The target is the bifunctional adenosylcobalamin biosynthesis protein from Rhodospirillales.

Target sequence: MSPPIRNDAVTSLARSTLILGGARSGKSLFAENMFEQYEQKTYLATALARDNEMKKRIQIHQARRNSKWKTVEESIDIANVISSHSKKNCPILIDCLTFWAMNLLSNGCNHKKEVKRLLDTLQESAGPVVLVSNEIGLGVIPENELSRRFVDLQGEINQAVAQASDCVILVAAGLPIMMKPNE

Starting binder sequence: SKEREEREQFAMDLVLELSKYDLDLIEGLREVKRIVKSKGLSKDDVEFVLFGVAQLIDSDYEELYNFYN

The two are predicted to dock like this:
Amino acid sequence: MSPPIRNDAVTSLARSTLILGGARSGKSLFAENMFEQYEQKTYLATALARDNEMKKRIQIHQARRNSKWKTVEESIDIANVISSHSKKNCPILIDCLTFWAMNLLSNGCNHKKEVKRLLDTLQESAGPVVLVSNEIGLGVIPENELSRRFVDLQGEINQAVAQASDCVILVAAGLPIMMKPNE
Amino acid sequence: SKEREEREQFAMDLVLELSKYDLDLIEGLREVKRIVKSKGLSKDDVEFVLFGVAQLIDSDYEELYNFYN
């Protein structure tokens, strides 16, 4: 394939796709656009909404009804959401692993266990899964232990998921760069 | 120590709270300044909070740091 990766040129998603990018890279919009051709699709938010949630959920639900998005919120057990919502013709967008990493750290979770569960689930998902994550090391990192622990965890997650995923794309300035497969 | 663990937990909770998708960033930075004055957060705590928030809201850490200072 010589042409660049474009949403309008390819309609079939791989079983697993990791989308990486730095701040303001356009990675989330790029990932959402990959779902354009699907009639049913699940958006997994790893950030939990505040107490004004009913009004926002109604607004999100109405917009997703027109685009066929179903929104699920899960801050920790994202592997379970994949297992229960993945279908051959209903891909899942996970937004995002960076927020998930902070959730794991803040809740004192056994991150190695949670990452293993995610990787096992990606190998067996019934339909495509696309995961969005930050490439944190592209900027300045403050010199303190807690920031180091967050960066280390995010890096471990990105490496593990990239190795397990069929497709890995780096988005820079809104443009995709195929990192895997690289043949 | 228990005190360090409690401070770290507060900082992580603050990152998550400030990063929720309907929070105004400017309002959030003002809240950090109020908390520093009242709770005595260290420079390291503040830098972690700004860094963490920047990553979760897909923003530039250096911009937040410079605006805060």

All structures and binding effects described here are computed predictions, and none has been measured.

## Variant 1: E8W and G52L

There is reason to expect that E8W and G52L together make binding much weaker. In the binder's first helix, E8 forms a salt bridge with target R149 and rests against L146. Tryptophan extends to target L105 and S106 but gives up the charge pair, and binder Q9 loses its hydrogen bonds to S106.

In the third helix, G52 only grazes target M102 and F150, whereas leucine presses against M102. Either large side chain may crowd the interface. The starting design remains the incumbent, the best design so far.

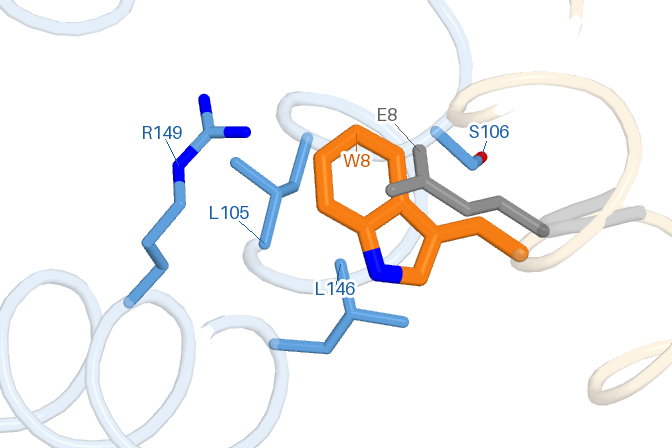
E8W near target L105, S106, L146 and R149, with the old binder overlaid on the new pose, the old side chain gray, the new one orange and target residues blue. Dashes in these pictures mark polar contacts in a single prediction; the text counts only contacts that most of the models share.

## Variant 2: M12F and L16Y

The M12F and L16Y changes are about neutral for predicted binding. Phenylalanine keeps methionine's contacts with target L105, S106 and L146 and adds M102. Tyrosine stays against target F99 and M102, as leucine does, and adds hydrogen bonds to N103, S106 and the nearby backbone.

Elsewhere, binder K20 gains a salt bridge with target D51, while binder E17 loses one with target R50 and binder Q9 loses its hydrogen bonds to target S106. Gains and losses plausibly cancel, and the incumbent stays.

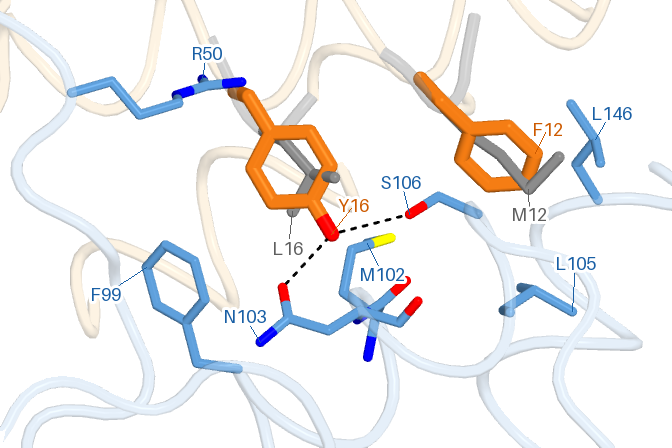
L16Y and M12F beside target F99, M102, N103, L105, S106 and L146.

## Variant 3: E8D and E17Q

E8D and E17Q in the binder are expected to leave affinity roughly intact. The shorter aspartate still touches target L146 but no longer pairs with R149. Neutral glutamine gives up both the salt bridge and the packing that E17 has with target R50.

Neither charge pair appears essential, perhaps because water competes well for exposed charges. This also suggests that the lost salt bridge alone does not explain variant 1. Neither replacement is kept.

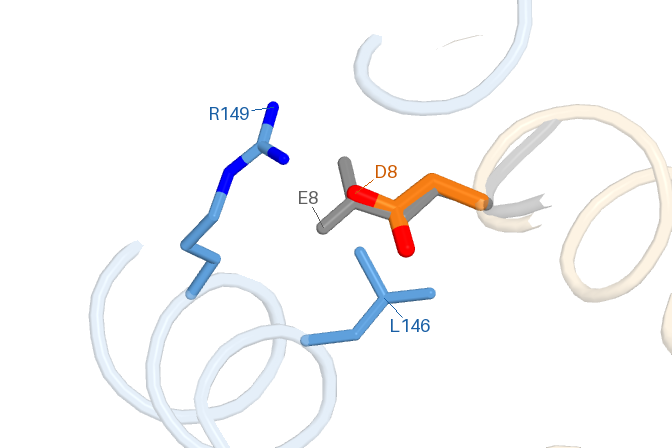
E8D near target L146 and R149.

## Variant 4: L16Y, S19I and D24E

Consider L16Y, S19I and D24E, which together worsen predicted binding sharply. Y16 adds target L48 and R50 to leucine's contacts and hydrogen-bonds to N103 and the nearby backbone. I19 keeps serine's contact with target F99, reaches M54 and makes a backbone hydrogen bond with R57. Binder position 24, in a loop, has no steady target contact with either acid.

Binder V15 loses target M102, binder F51 loses target I136, and binder Q9 loses a hydrogen bond to target S106. These changes do not clearly explain so large a decline. The incumbent stands.

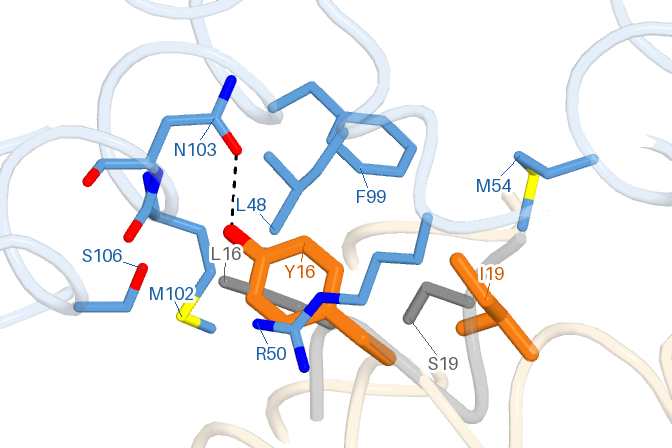
L16Y and S19I among target L48, R50, M54, F99, M102 and N103.

## Variant 5: L16Y, V46T and E62A

There is reason to expect that L16Y, V46T and E62A make binding far weaker. Here tyrosine merely brushes target L48 and N103, without leucine's hold on F99 and M102. Binder position 46 has no steady target contact before or after, and A62 touches target V140 as E62 does.

The lost hydrophobic packing may matter, as may placing threonine, a poor helix former, in the third helix. How Y16 sits evidently varies with the rest of the binder. The variant is set aside.

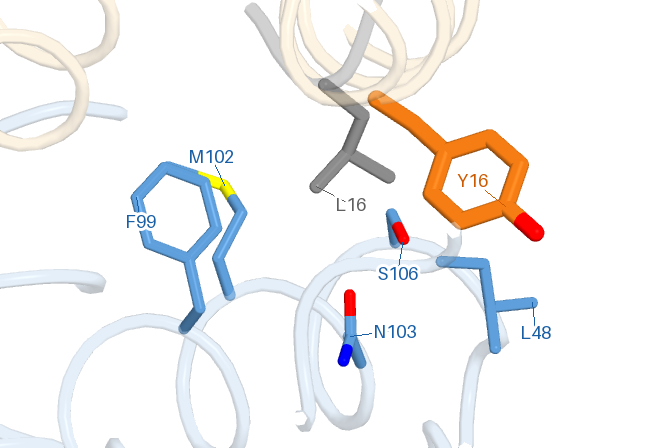
L16Y near target L48, F99, M102, N103 and S106.

## Variant 6: F48L, D58R and E62Q

The F48L, D58R and E62Q changes hurt predicted binding badly, and no reliable bound arrangement emerges. In the incumbent, F48 lies against target M102, L146 and S147, and E62 against V140. The loop residue D58 pairs with target K27 and hydrogen-bonds to the backbone of R24.

Arginine would bring positive charge to that basic site, and leucine would cover less surface than phenylalanine. Either could be responsible, and the incumbent is unchanged.

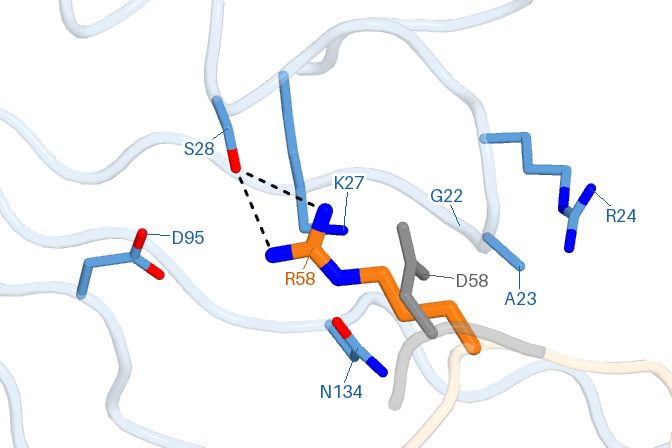
D58R near target G22, A23, R24 and K27.

## Variant 7: S19N, E47R and D60L

S19N, E47R and D60L in the binder are expected to lower affinity greatly, leaving its placement uncertain. In the incumbent, S19 touches target F99, E47 skims P142 and N144, and D60 skims A23 and R24.

Asparagine may suit the aromatic F99 poorly, and losing both acids makes the binder less negative near a basic target loop. Such light contacts offer no firm explanation, however. Nothing is carried forward.

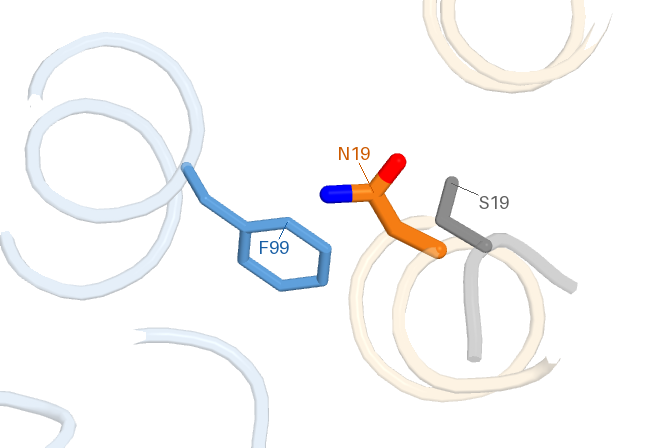
S19N beside target F99, with the variant overlaid on the earlier design's pose.

## Variant 8: E8M, A11L and E17Q

Consider E8M, A11L and E17Q, which leave predicted binding about where it is. Methionine retains contact with target L146 without the salt bridge to R149. Leucine settles against L146, which alanine scarcely reaches, and Q17 again lets go of target R50.

As in variant 3, both salt bridges seem dispensable. Extra hydrophobic contact around L146 brings no net gain, so the incumbent stays.

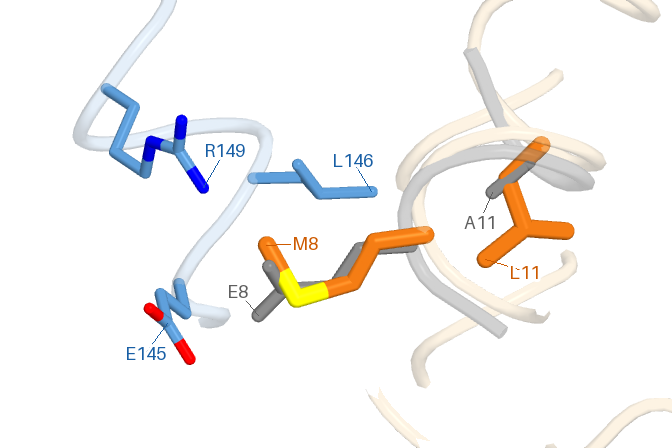
E8M and A11L near target E145, L146 and R149.

## Variant 9: D22A and F48L

There is reason to expect that D22A and F48L make binding much weaker, with no dependable model of the complex. D22 lies in a binder loop without steady target contact, whereas F48 sits against target M102, L146 and S147.

Both variants carrying F48L fare badly, which suggests that the site needs the broad aromatic ring. The replacement is never tested alone, though, and D22 could support the binder's fold. The incumbent is retained.

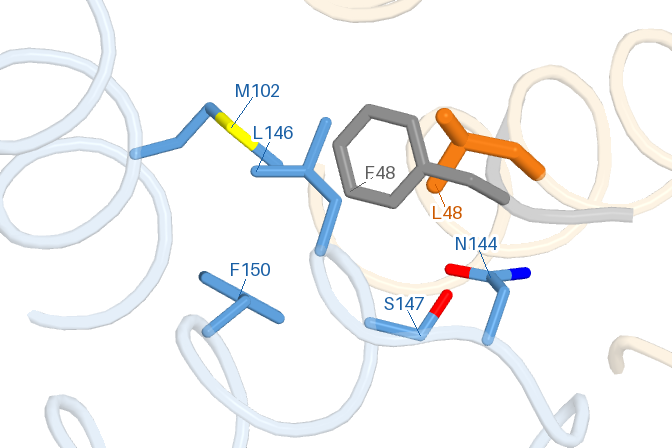
F48L among target M102, N144, L146, S147 and F150.

## Variant 10: E17D and F51D

The E17D and F51D changes severely hurt predicted binding, and the binder cannot be placed with confidence. In the incumbent, F51 nestles among target I136, I141, P142, S147, F150 and V151.

Aspartate would remove the ring and bury a charge in this largely nonpolar pocket. That is the likelier cause, since earlier variants tolerate losing the contact between binder E17 and target R50. Both replacements are dropped.

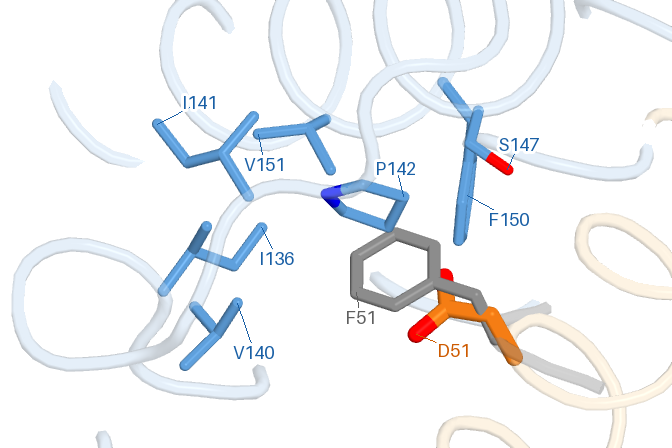
F51D among target I136, I141, P142, S147, F150 and V151.

## Variant 11: M12F, D24E and S59T

M12F, D24E and S59T in the binder are expected to raise affinity. F12 again adds target M102 to methionine's contacts with L105, S106 and L146. T59 preserves serine's hydrogen bond to target R24, and position 24 still has no steady partner. Binder K20 gains a salt bridge with target D51 as binder E17 loses its own with target R50.

Fuller hydrophobic packing by F12 is a plausible contributor, and unlike in variant 2, binder Q9 keeps its hydrogen bonds. The credit nevertheless belongs to the set. This variant becomes the incumbent, and all three replacements carry forward.

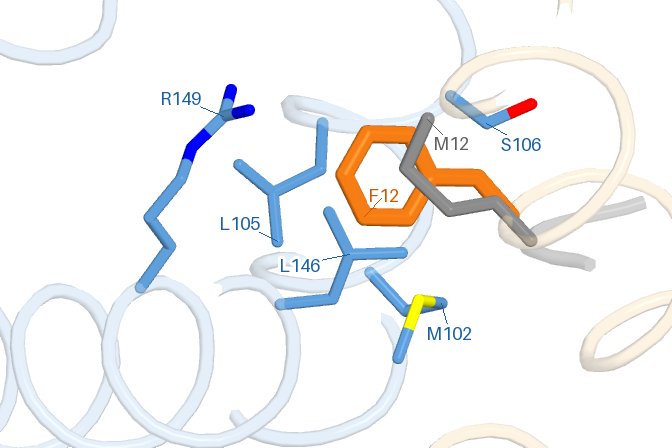
M12F beside target M102, L105, S106 and L146.

## Variant 12: D44P and T59L

Consider D44P and T59L, which leave predicted binding much like that of the new incumbent. Proline keeps aspartate's packing and backbone hydrogen bond with target N144, so the acidic side chain seems unnecessary. Leucine loses threonine's hydrogen bond to target R24 and only brushes A23 and R24.

Both positions appear tolerant, but neither replacement is adopted.

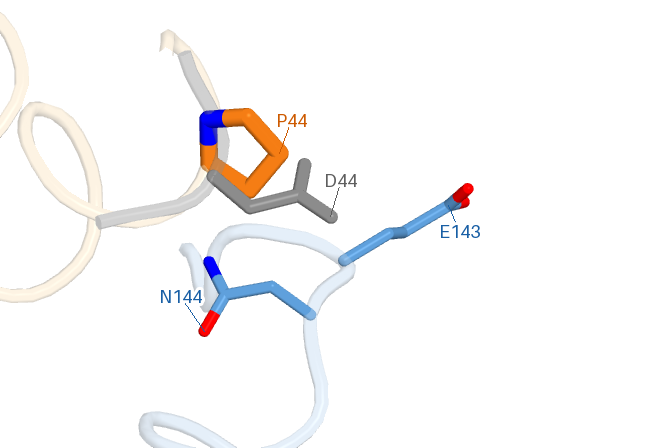
D44P beside target E143 and N144.

## Variant 13: L16Y and S19I

There is reason to expect that L16Y and S19I make binding stronger. Y16 keeps leucine's contacts with target F99 and M102, adds R50, and hydrogen-bonds to N103, S106 and the backbone of M102 and N103. I19 adds target M54 to serine's contact with F99 and makes a backbone hydrogen bond with R57. Binder Q55 gains a hydrogen bond to target N134, while binder Q9 and D13 each lose one to target S106.

Tyrosine's ring and hydroxyl seem to suit this mixed surface, but only in context. Variant 4 has the same pair and fares poorly, and it differs only in lacking M12F and S59T. Nearby F12 may help seat the helix, although F12 and Y16 bring no net gain in variant 2. Both replacements join the incumbent.

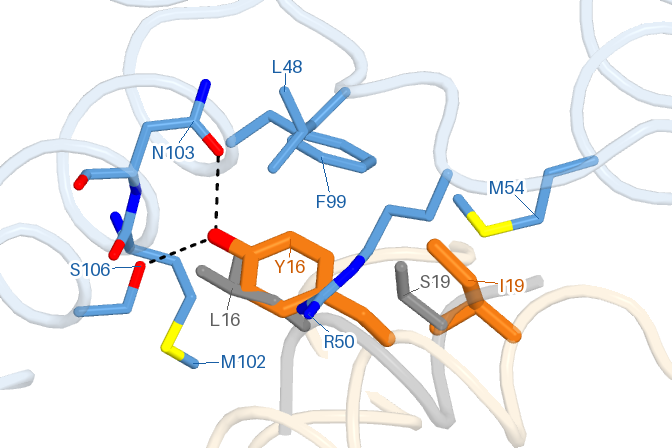
L16Y and S19I among target R50, M54, F99, M102, N103 and S106.

## Variant 14: L56W and D58W

The L56W and D58W changes greatly hurt predicted binding, yielding no trustworthy bound structure. In the incumbent, L56 fits against target F99 and M102, and D58 pairs with K27.

Tryptophan may be too large for the first site, and it removes the charge at the second. As in variant 6, loss of D58 accompanies a steep decline without being isolated as its cause. The incumbent stands.

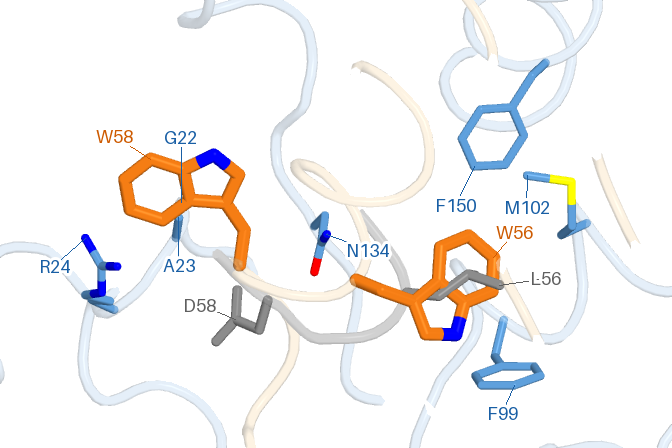
D58W and L56W near target A23, R24, F99 and M102, with the variant overlaid on the earlier design's pose.

## Variant 15: D13F and V15L

D13F and V15L in the binder are expected to lower affinity substantially. D13 only skims target R50, and phenylalanine finds no steady partner. L15 reaches target M102, which the incumbent's V15 does not, while binder Y16 loses contact with target R50.

An exposed ring or a nudged helix could be costly, but the contacts do not account for the size of the effect. Neither replacement is kept.

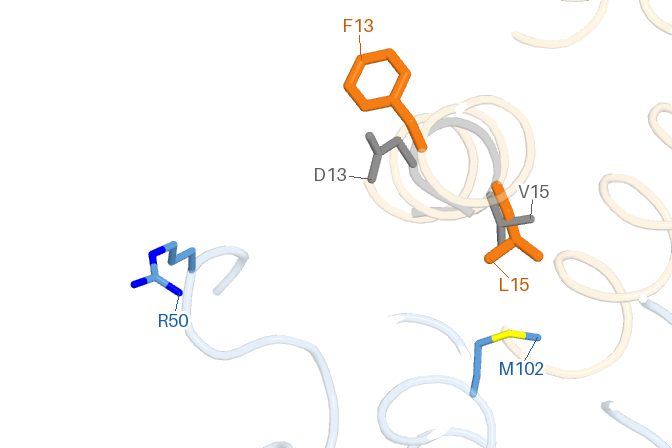
V15L and D13F near target R50 and M102.

## The final design

Variant 13 is the best design overall. It carries M12F, L16Y, S19I, D24E and S59T, has a confidently modelled interface, and is predicted to bind better than the starting design.

Final binder sequence: SKEREEREQFAFDLVYELIKYDLELIEGLREVKRIVKSKGLSKDDVEFVLFGVAQLIDTDYEELYNFYN

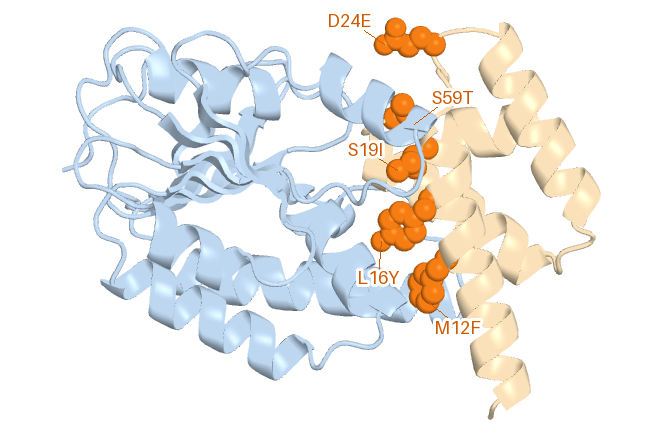
The whole final complex, with the target pale blue, the binder pale orange and the side chains that differ from the start as orange spheres.

## What the target favors

The predictions favor a hydrophobic center built from the binder's first and third helices. Aromatic F48 covers target M102 and L146, F51 fills the pocket around target I141 and F150, and the smaller L56 meets target F99 and M102. Binder F12, Y16 and I19 are favored in combination, covering the target from L146 to M54, with tyrosine adding hydrogen bonds near N103.

At the edge, the predictions favor an acid at binder position 58, facing target K27, and retain binder Q55 against target N134. The starting salt bridges of binder E8 and E17 seem optional, and positions 44 and 59 accept nonpolar side chains.

Although each is tested only alongside other replacements, the changes to avoid are a charge at binder position 51, a smaller side chain at 48, loss of the acid at 58, and added bulk at 52 or 56. Large aromatics at 8 and 13 also accompany poor predictions, so added hydrophobic surface appears useful only where the target has a place for it.